Client: What is the target, and how does the starting design sit on it?

Consultant: The target is a TusA-related sulfurtransferase from Bacillales, possibly just one domain of it.

Client: Target sequence: MQGARKEGNKAIIDVRERILNGEHPRNEIFDYVKEAPVGTIFEIHLPRRGQPIITGLESFGMNVIVDDMGPGHFRLTSVKLAEINASQTAESSNTKC

Starting minibinder, 77 residues: SPKVRRLASDIIGAIAEFETIVANGAEPSNILDIVPVLRRMVRRKLKASGGKLESLARAALRTLDEIERSAREAMAQ

Co-folded model of the target and the binder:
Amino acid sequence: MQGARKEGNKAIIDVRERILNGEHPRNEIFDYVKEAPVGTIFEIHLPRRGQPIITGLESFGMNVIVDDMGPGHFRLTSVKLAEINASQTAESSNTKC
Amino acid sequence: SPKVRRLASDIIGAIAEFETIVANGAEPSNILDIVPVLRRMVRRKLKASGGKLESLARAALRTLDEIERSAREAMAQ
Repeated sequence: MQGARKEGNKAIIDVRERILNGEHPRNEIFDYVKEAPVGTIFEIHLPRRGQPIITGLESFGMNVIVDDMGPGHFRLTSVKLAEINASQTAESSNTKC
Repeated sequence: SPKVRRLASDIIGAIAEFETIVANGAEPSNILDIVPVLRRMVRRKLKASGGKLESLARAALRTLDEIERSAREAMAQ
């Protein structure tokens, strides 16, 4: 996805400029996390706290630490410790709801 | 109790997978970023169990302490 890069086991996802430009990359982040290998570490940079993103990651069974990095910068840290339910990956027929 | 068993399984599974991440050569600095995430998870599960998982949680926290020490040592090299 745009704004993501990998450094070994770590995926760094910086969407601050995209969000400030009016984009809503939440579903892209969720798809990226669902597709990532188990063992991937995520570092997500946001211009606001991003509660909908935190909530979504927690609904996948992940734990999230949020760091306030100063004005207009929050950093979320998490790790993928298990496969996320394959029904979400195989739900192309359910996404029409 | 099914709830307490589920909480225990969550702790055991998360620690085992984190140990796998460490064994697969994750960078020490990334390990150190994740340790507090796992401590938070363990403590929240212990609280949700009404303290019934104290023995398991102590063991899990000791494992995280050992991983943390090893990662700090590797960074000092």

Consultant: Two binder helices meet the target. From helix 1, Glu17 rests against target Val38 and Leu81, and Ile21 against target Gly39. Helix 2 lays Ile34, Val37, Leu38, Arg40 and Met41 across target Ile41, Asn63, Ile65, Val79 and Leu81, while its Asn30 and Asp33 make polar contacts with target Lys10. Every structure here, and every gain, loss or tie, comes from computation rather than measurement. Each design is built on and compared with the best so far, called the reference.

Client: What does Met41→Arg do in the binder's helix 2?

Consultant: Predicted affinity decreases. Met41 lies against target Asn63, whereas the arginine design has no reliable placement. A charged tip may be hard to accommodate where an uncharged chain packs.

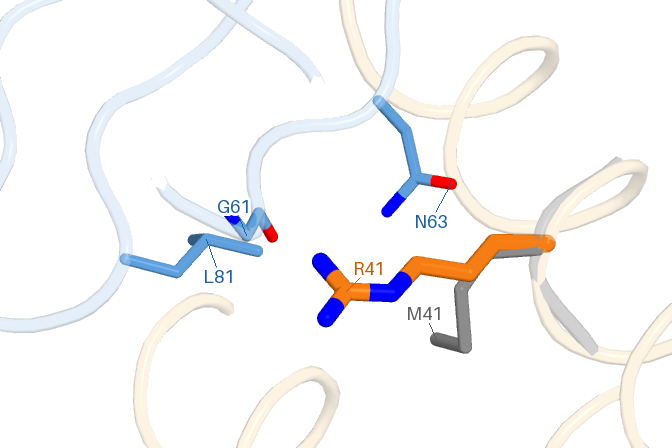
Met41→Arg overlaid on the earlier pose near target Gly61, Asn63 and Leu81, with the old side chain gray, the new one orange and target residues blue. The close-ups each come from a single predicted structure, whose polar contacts are dashed; the discussion ignores those that don't recur across predictions.

Client: And Val37→Gly, one turn back?

Consultant: This design is predicted to bind more weakly. Val37 covers target Asn63 and Ile65, and with glycine the binding mode becomes uncertain. Removing the side chain probably leaves a gap and loosens the helix.

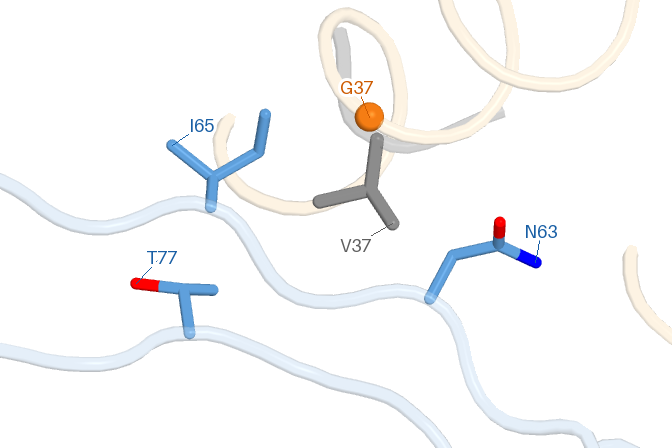
Val37→Gly overlaid on the earlier pose, with target Asn63, Ile65 and Thr77.

Client: What about Glu17→Trp in helix 1?

Consultant: Predicted affinity falls. The glutamate's contacts with target Val38 and Leu81 give way to an unsettled complex. Those neighbors are hydrophobic, but there may be too little room for an indole ring.

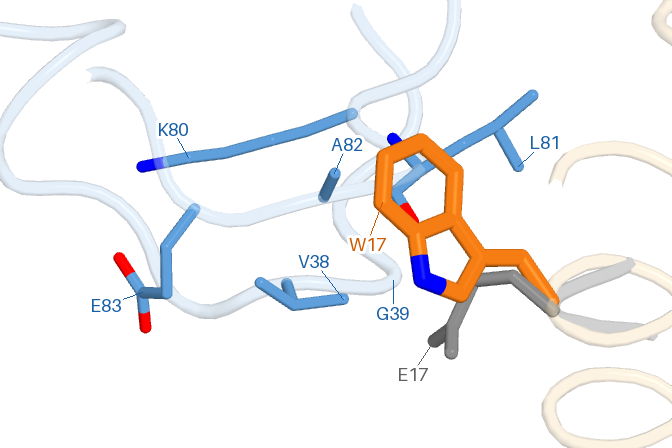
Glu17→Trp overlaid on the earlier pose, with target Val38, Gly39 and Leu81.

Client: How does Thr20→Arg fare, on the same helix?

Consultant: It is predicted to bind much more tightly and becomes the reference. Neither threonine nor arginine touches the target consistently, so contacts don't explain the gain. Arginine favors helices more than threonine does, which might help indirectly.

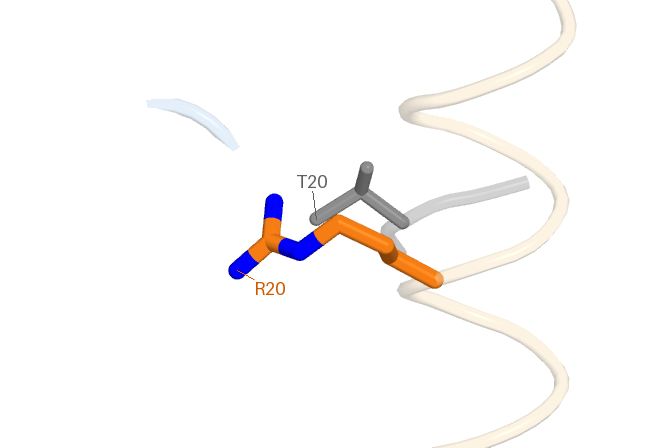
Thr20→Arg, with no target residue near enough to draw.

Client: What happens with Arg40→Ser in helix 2?

Consultant: Predicted affinity decreases sharply. Arg40 leans on target Ile65, which serine only grazes. The long hydrocarbon stem of arginine likely provides packing that a short side chain cannot.

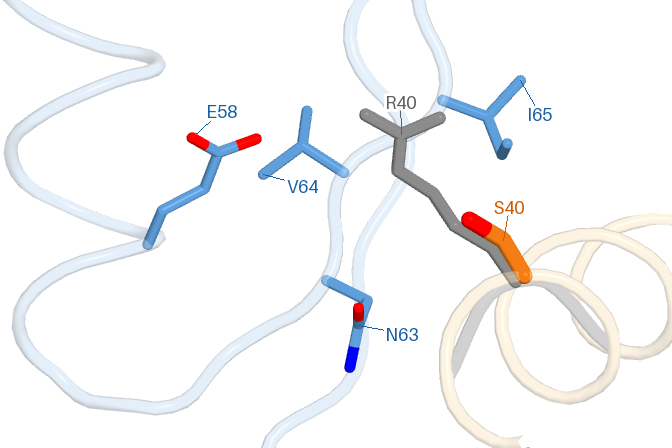
Arg40→Ser beside target Glu58, Asn63, Val64 and Ile65.

Client: Suppose Ala14→Lys, Ile21→Arg and Val37→Thr come together?

Consultant: The design is predicted to bind far more weakly. In the reference, Ala14 brushes target Leu81, Ile21 meets target Gly39, and Val37 covers target Asn63, Ile65 and Thr77. Afterwards no dependable pose emerges. All three substitutions make nonpolar contact points polar or charged, but their effects can't be separated.

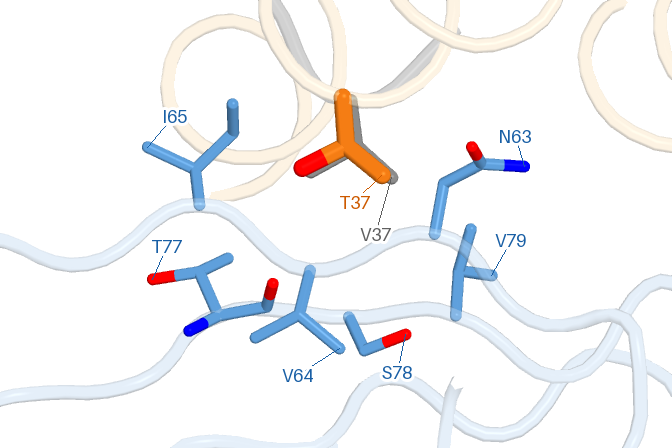
Val37→Thr overlaid on the earlier pose, with target Asn63, Ile65, Thr77 and Val79.

Client: And the combination of Ile21→Val, Ile34→Leu and Leu38→Tyr?

Consultant: Predicted affinity drops steeply. The original residues contact target Gly39, the Ile41 and Val79 pair, and Leu81, respectively, while the new design cannot be placed with confidence. Since all three remain largely hydrophobic, shape may matter here, though no single substitution can be blamed.

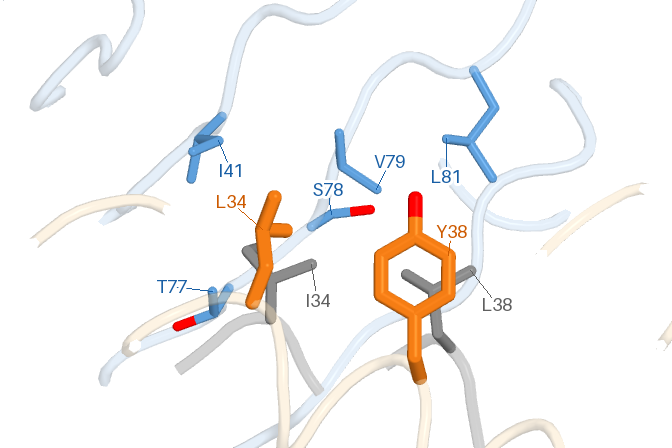
Ile34→Leu and Leu38→Tyr, with target Ile41, Thr77, Val79 and Leu81.

Client: What does Asp33→Glu do in helix 2?

Consultant: It brings a large decrease in predicted affinity. Asp33 already sits near the like charge of target Glu43, and the glutamate design has no well-defined pose. The extra methylene may push the two acids closer.

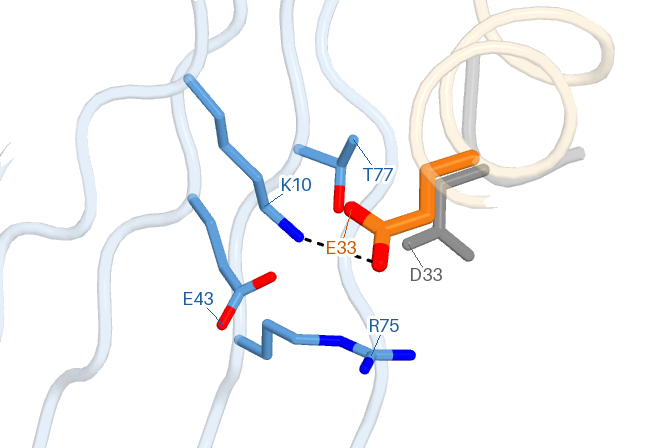
Asp33→Glu among target Lys10, Glu43, Arg75 and Thr77.

Client: How about Glu17→Met?

Consultant: That design is predicted to bind much more weakly. Methionine keeps the contacts with target Val38 and Leu81, but binder Leu38 loses target Leu81, and binder Arg44 loses a salt bridge to target Glu58. The cost appears to lie elsewhere in the interface.

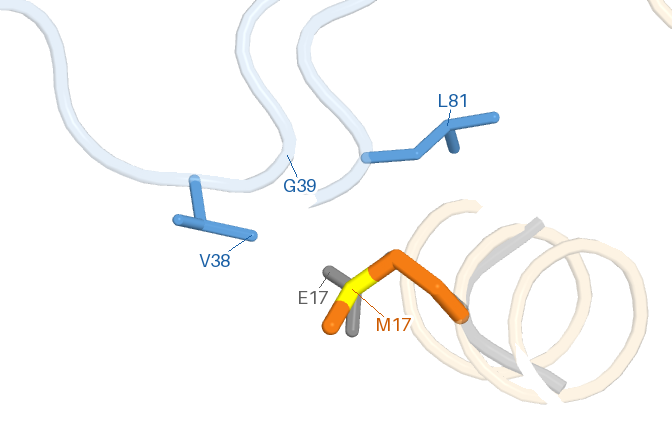
Glu17→Met beside target Val38, Gly39 and Leu81.

Client: What comes of Met41→Asn?

Consultant: Predicted affinity decreases greatly. Methionine's packing against target Asn63 gives way to an uncertain arrangement. Taken with the arginine result, this suggests that the position prefers a nonpolar chain to a polar one, long or short.

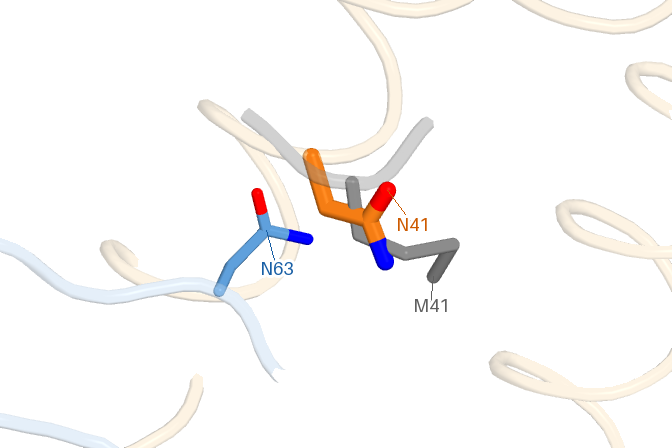
Met41→Asn next to target Asn63.

Client: And Val37→Gln?

Consultant: The prediction is for far weaker binding. Valine fits against target Asn63, Ile65 and Thr77, but glutamine yields no trustworthy pose. With glycine also unfavorable, a compact hydrophobic side chain seems to suit this spot.

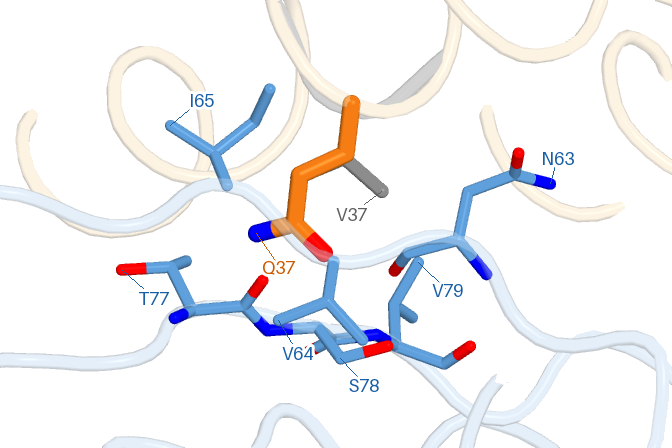
Val37→Gln overlaid on the earlier pose, with target Asn63, Ile65, Thr77 and Val79.

Client: What is the result of Glu17→Tyr?

Consultant: Predicted affinity is much lower. Where glutamate touches target Val38 and Leu81, tyrosine leaves the binder's position unresolved. As with tryptophan and methionine, added hydrophobic bulk seems to disturb the fit.

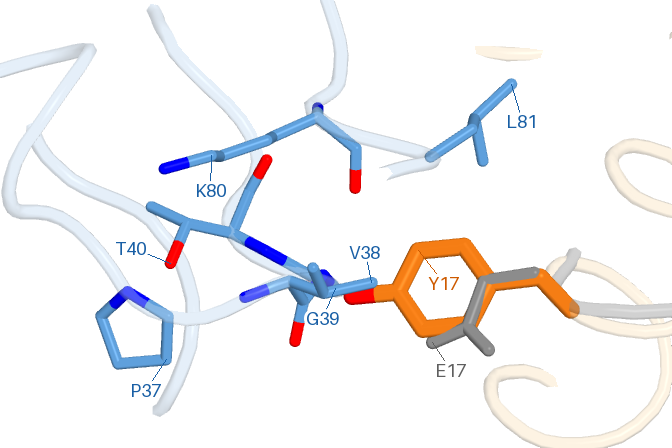
Glu17→Tyr overlaid on the earlier pose, with target Val38, Gly39 and Leu81.

Client: What about Asn30→Asp in helix 2?

Consultant: Predicted affinity increases greatly, so this becomes the reference, with Arg20 retained. The hydrogen bond to target Lys10 becomes a salt bridge, and the packing there persists. Binder Asp33 also gains a salt bridge to target Arg75, and binder Arg44 a hydrogen bond to target Asn63. Adding a complementary charge with almost no change in shape plausibly explains the gain.

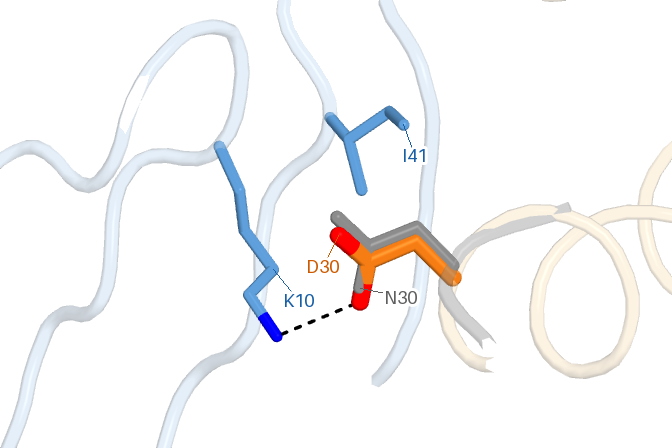
Asn30→Asp with target Lys10 and Ile41.

Client: How do Ala14→Ser, Ala16→Gly and Glu17→Gly fare together in helix 1?

Consultant: The design is predicted to bind more tightly, and all three carry into the new reference. Position 14 trades packing on target Leu81 for a hydrogen bond to target Asn63. Position 16 makes no lasting contact either way, and Gly17 gives up target Val38 and only skims Leu81.

The binder also shifts. Its Asp10 now packs against target Asn63 with a backbone hydrogen bond, its Ile21 moves from target Gly39 to Val38, and its Asp30 loses target Lys10, salt bridge included. Less bulk may let helix 1 settle differently, but no one substitution can take the credit.

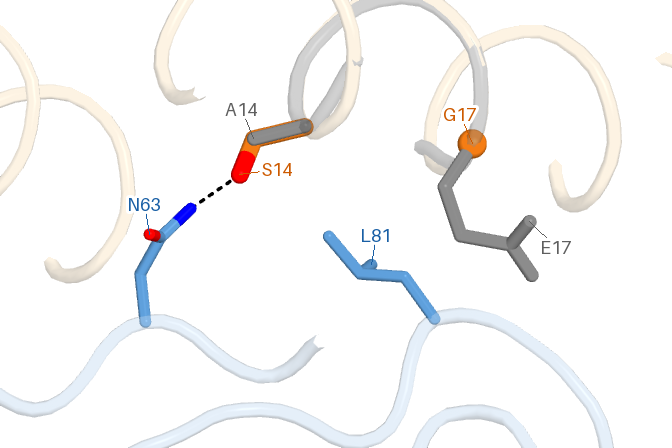
Glu17→Gly and Ala14→Ser near target Asn63 and Leu81, with the old binder overlaid on the new pose.

Client: What does Asp33→Ser do?

Consultant: Predicted affinity is essentially unchanged, and the reference keeps Asp33. In this pose the aspartate only grazes target Asn9 and Ile41. Serine forms a hydrogen bond to that Asn9, perhaps too exposed to add much.

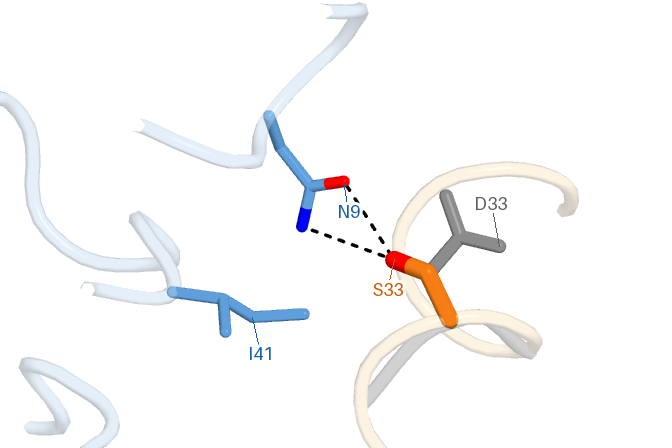
Asp33→Ser with target Asn9 and Ile41.

Client: And Ile34→Glu?

Consultant: It is predicted to bind far more weakly. Ile34 nestles against target Gly39, Ile41 and Val79, while the glutamate design finds no convincing position. Burying a carboxylate on that nonpolar patch is probably costly.

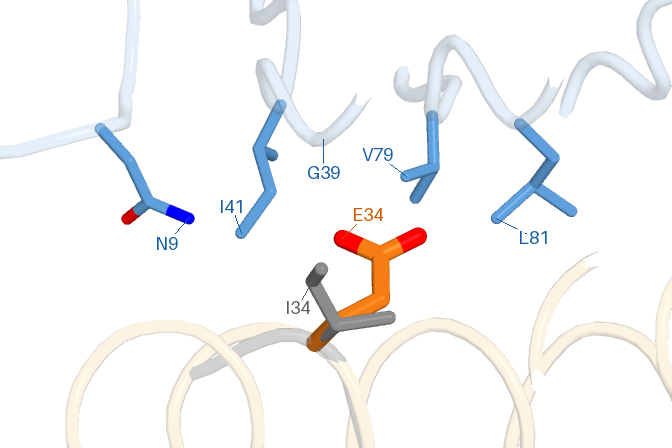
Ile34→Glu overlaid on the earlier pose, with target Gly39, Ile41 and Val79.

Client: What about Asp33→Asn, Ile34→Val and Arg40→Tyr together?

Consultant: Predicted affinity decreases markedly. Position 33 swaps faint contacts with target Asn9 and Ile41 for a faint one with Lys10. Val34 keeps target Ile41 and Val79 but loses Gly39. Tyr40 makes no sustained contact, whereas Arg40 packs on target Ile65 and pairs with Asp67, despite the like charge of Arg75 nearby. Binder Lys45 also leaves target Asn63. Losing Arg40 may contribute, as the serine result suggests, but this design doesn't isolate it.

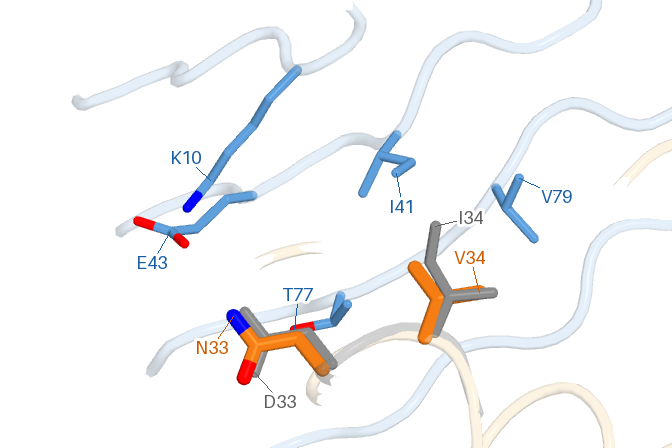
Ile34→Val and Asp33→Asn near target Lys10, Ile41 and Val79, with the old binder overlaid on the new pose.

Client: Which design is best overall?

Consultant: The one carrying Ala14→Ser, Ala16→Gly, Glu17→Gly, Thr20→Arg and Asn30→Asp. It is predicted to bind much more tightly than the start, with a confidently modelled interface.

Final sequence: SPKVRRLASDIIGSIGGFERIVANGAEPSDILDIVPVLRRMVRRKLKASGGKLESLARAALRTLDEIERSAREAMAQ

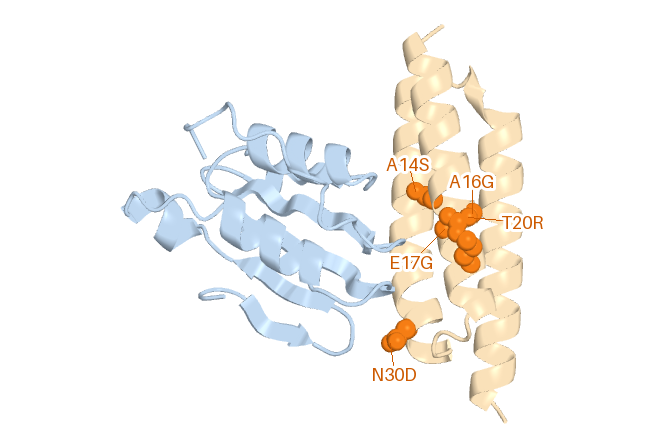
The final complex, with the target pale blue, the binder pale orange and side chains that differ from the start as orange spheres.

Client: So what does this target want from a binder?

Consultant: The predictions favor a helix that lays well-fitted nonpolar side chains across the target's strands: Ile34 on target Gly39, Ile41 and Val79, compact Val37 on target Ile41, Thr77 and Val79, and flexible Met41 on target Asn63 and Ile65. Long, basic residues border that patch, with Arg40 covering target Ile65 and both Arg40 and Arg44 pairing with target Asp67.

On helix 1, the favored arrangement has Phe18 and Ile21 against target Leu81, Asp10 and Ser14 hydrogen bonding to target Asn63, and small residues at 14, 16 and 17, though those three are assessed only as a group. Arg20 is favored without a steady contact, and so is Asp30, although its salt bridge is absent from the final pose. Position 33 accepts aspartate or serine.

The predictions argue against polar or charged replacements at binder positions 34, 37 and 41, against shrinking Val37 to glycine or Arg40 to serine, and against glutamate at 33 or large hydrophobic side chains at 17.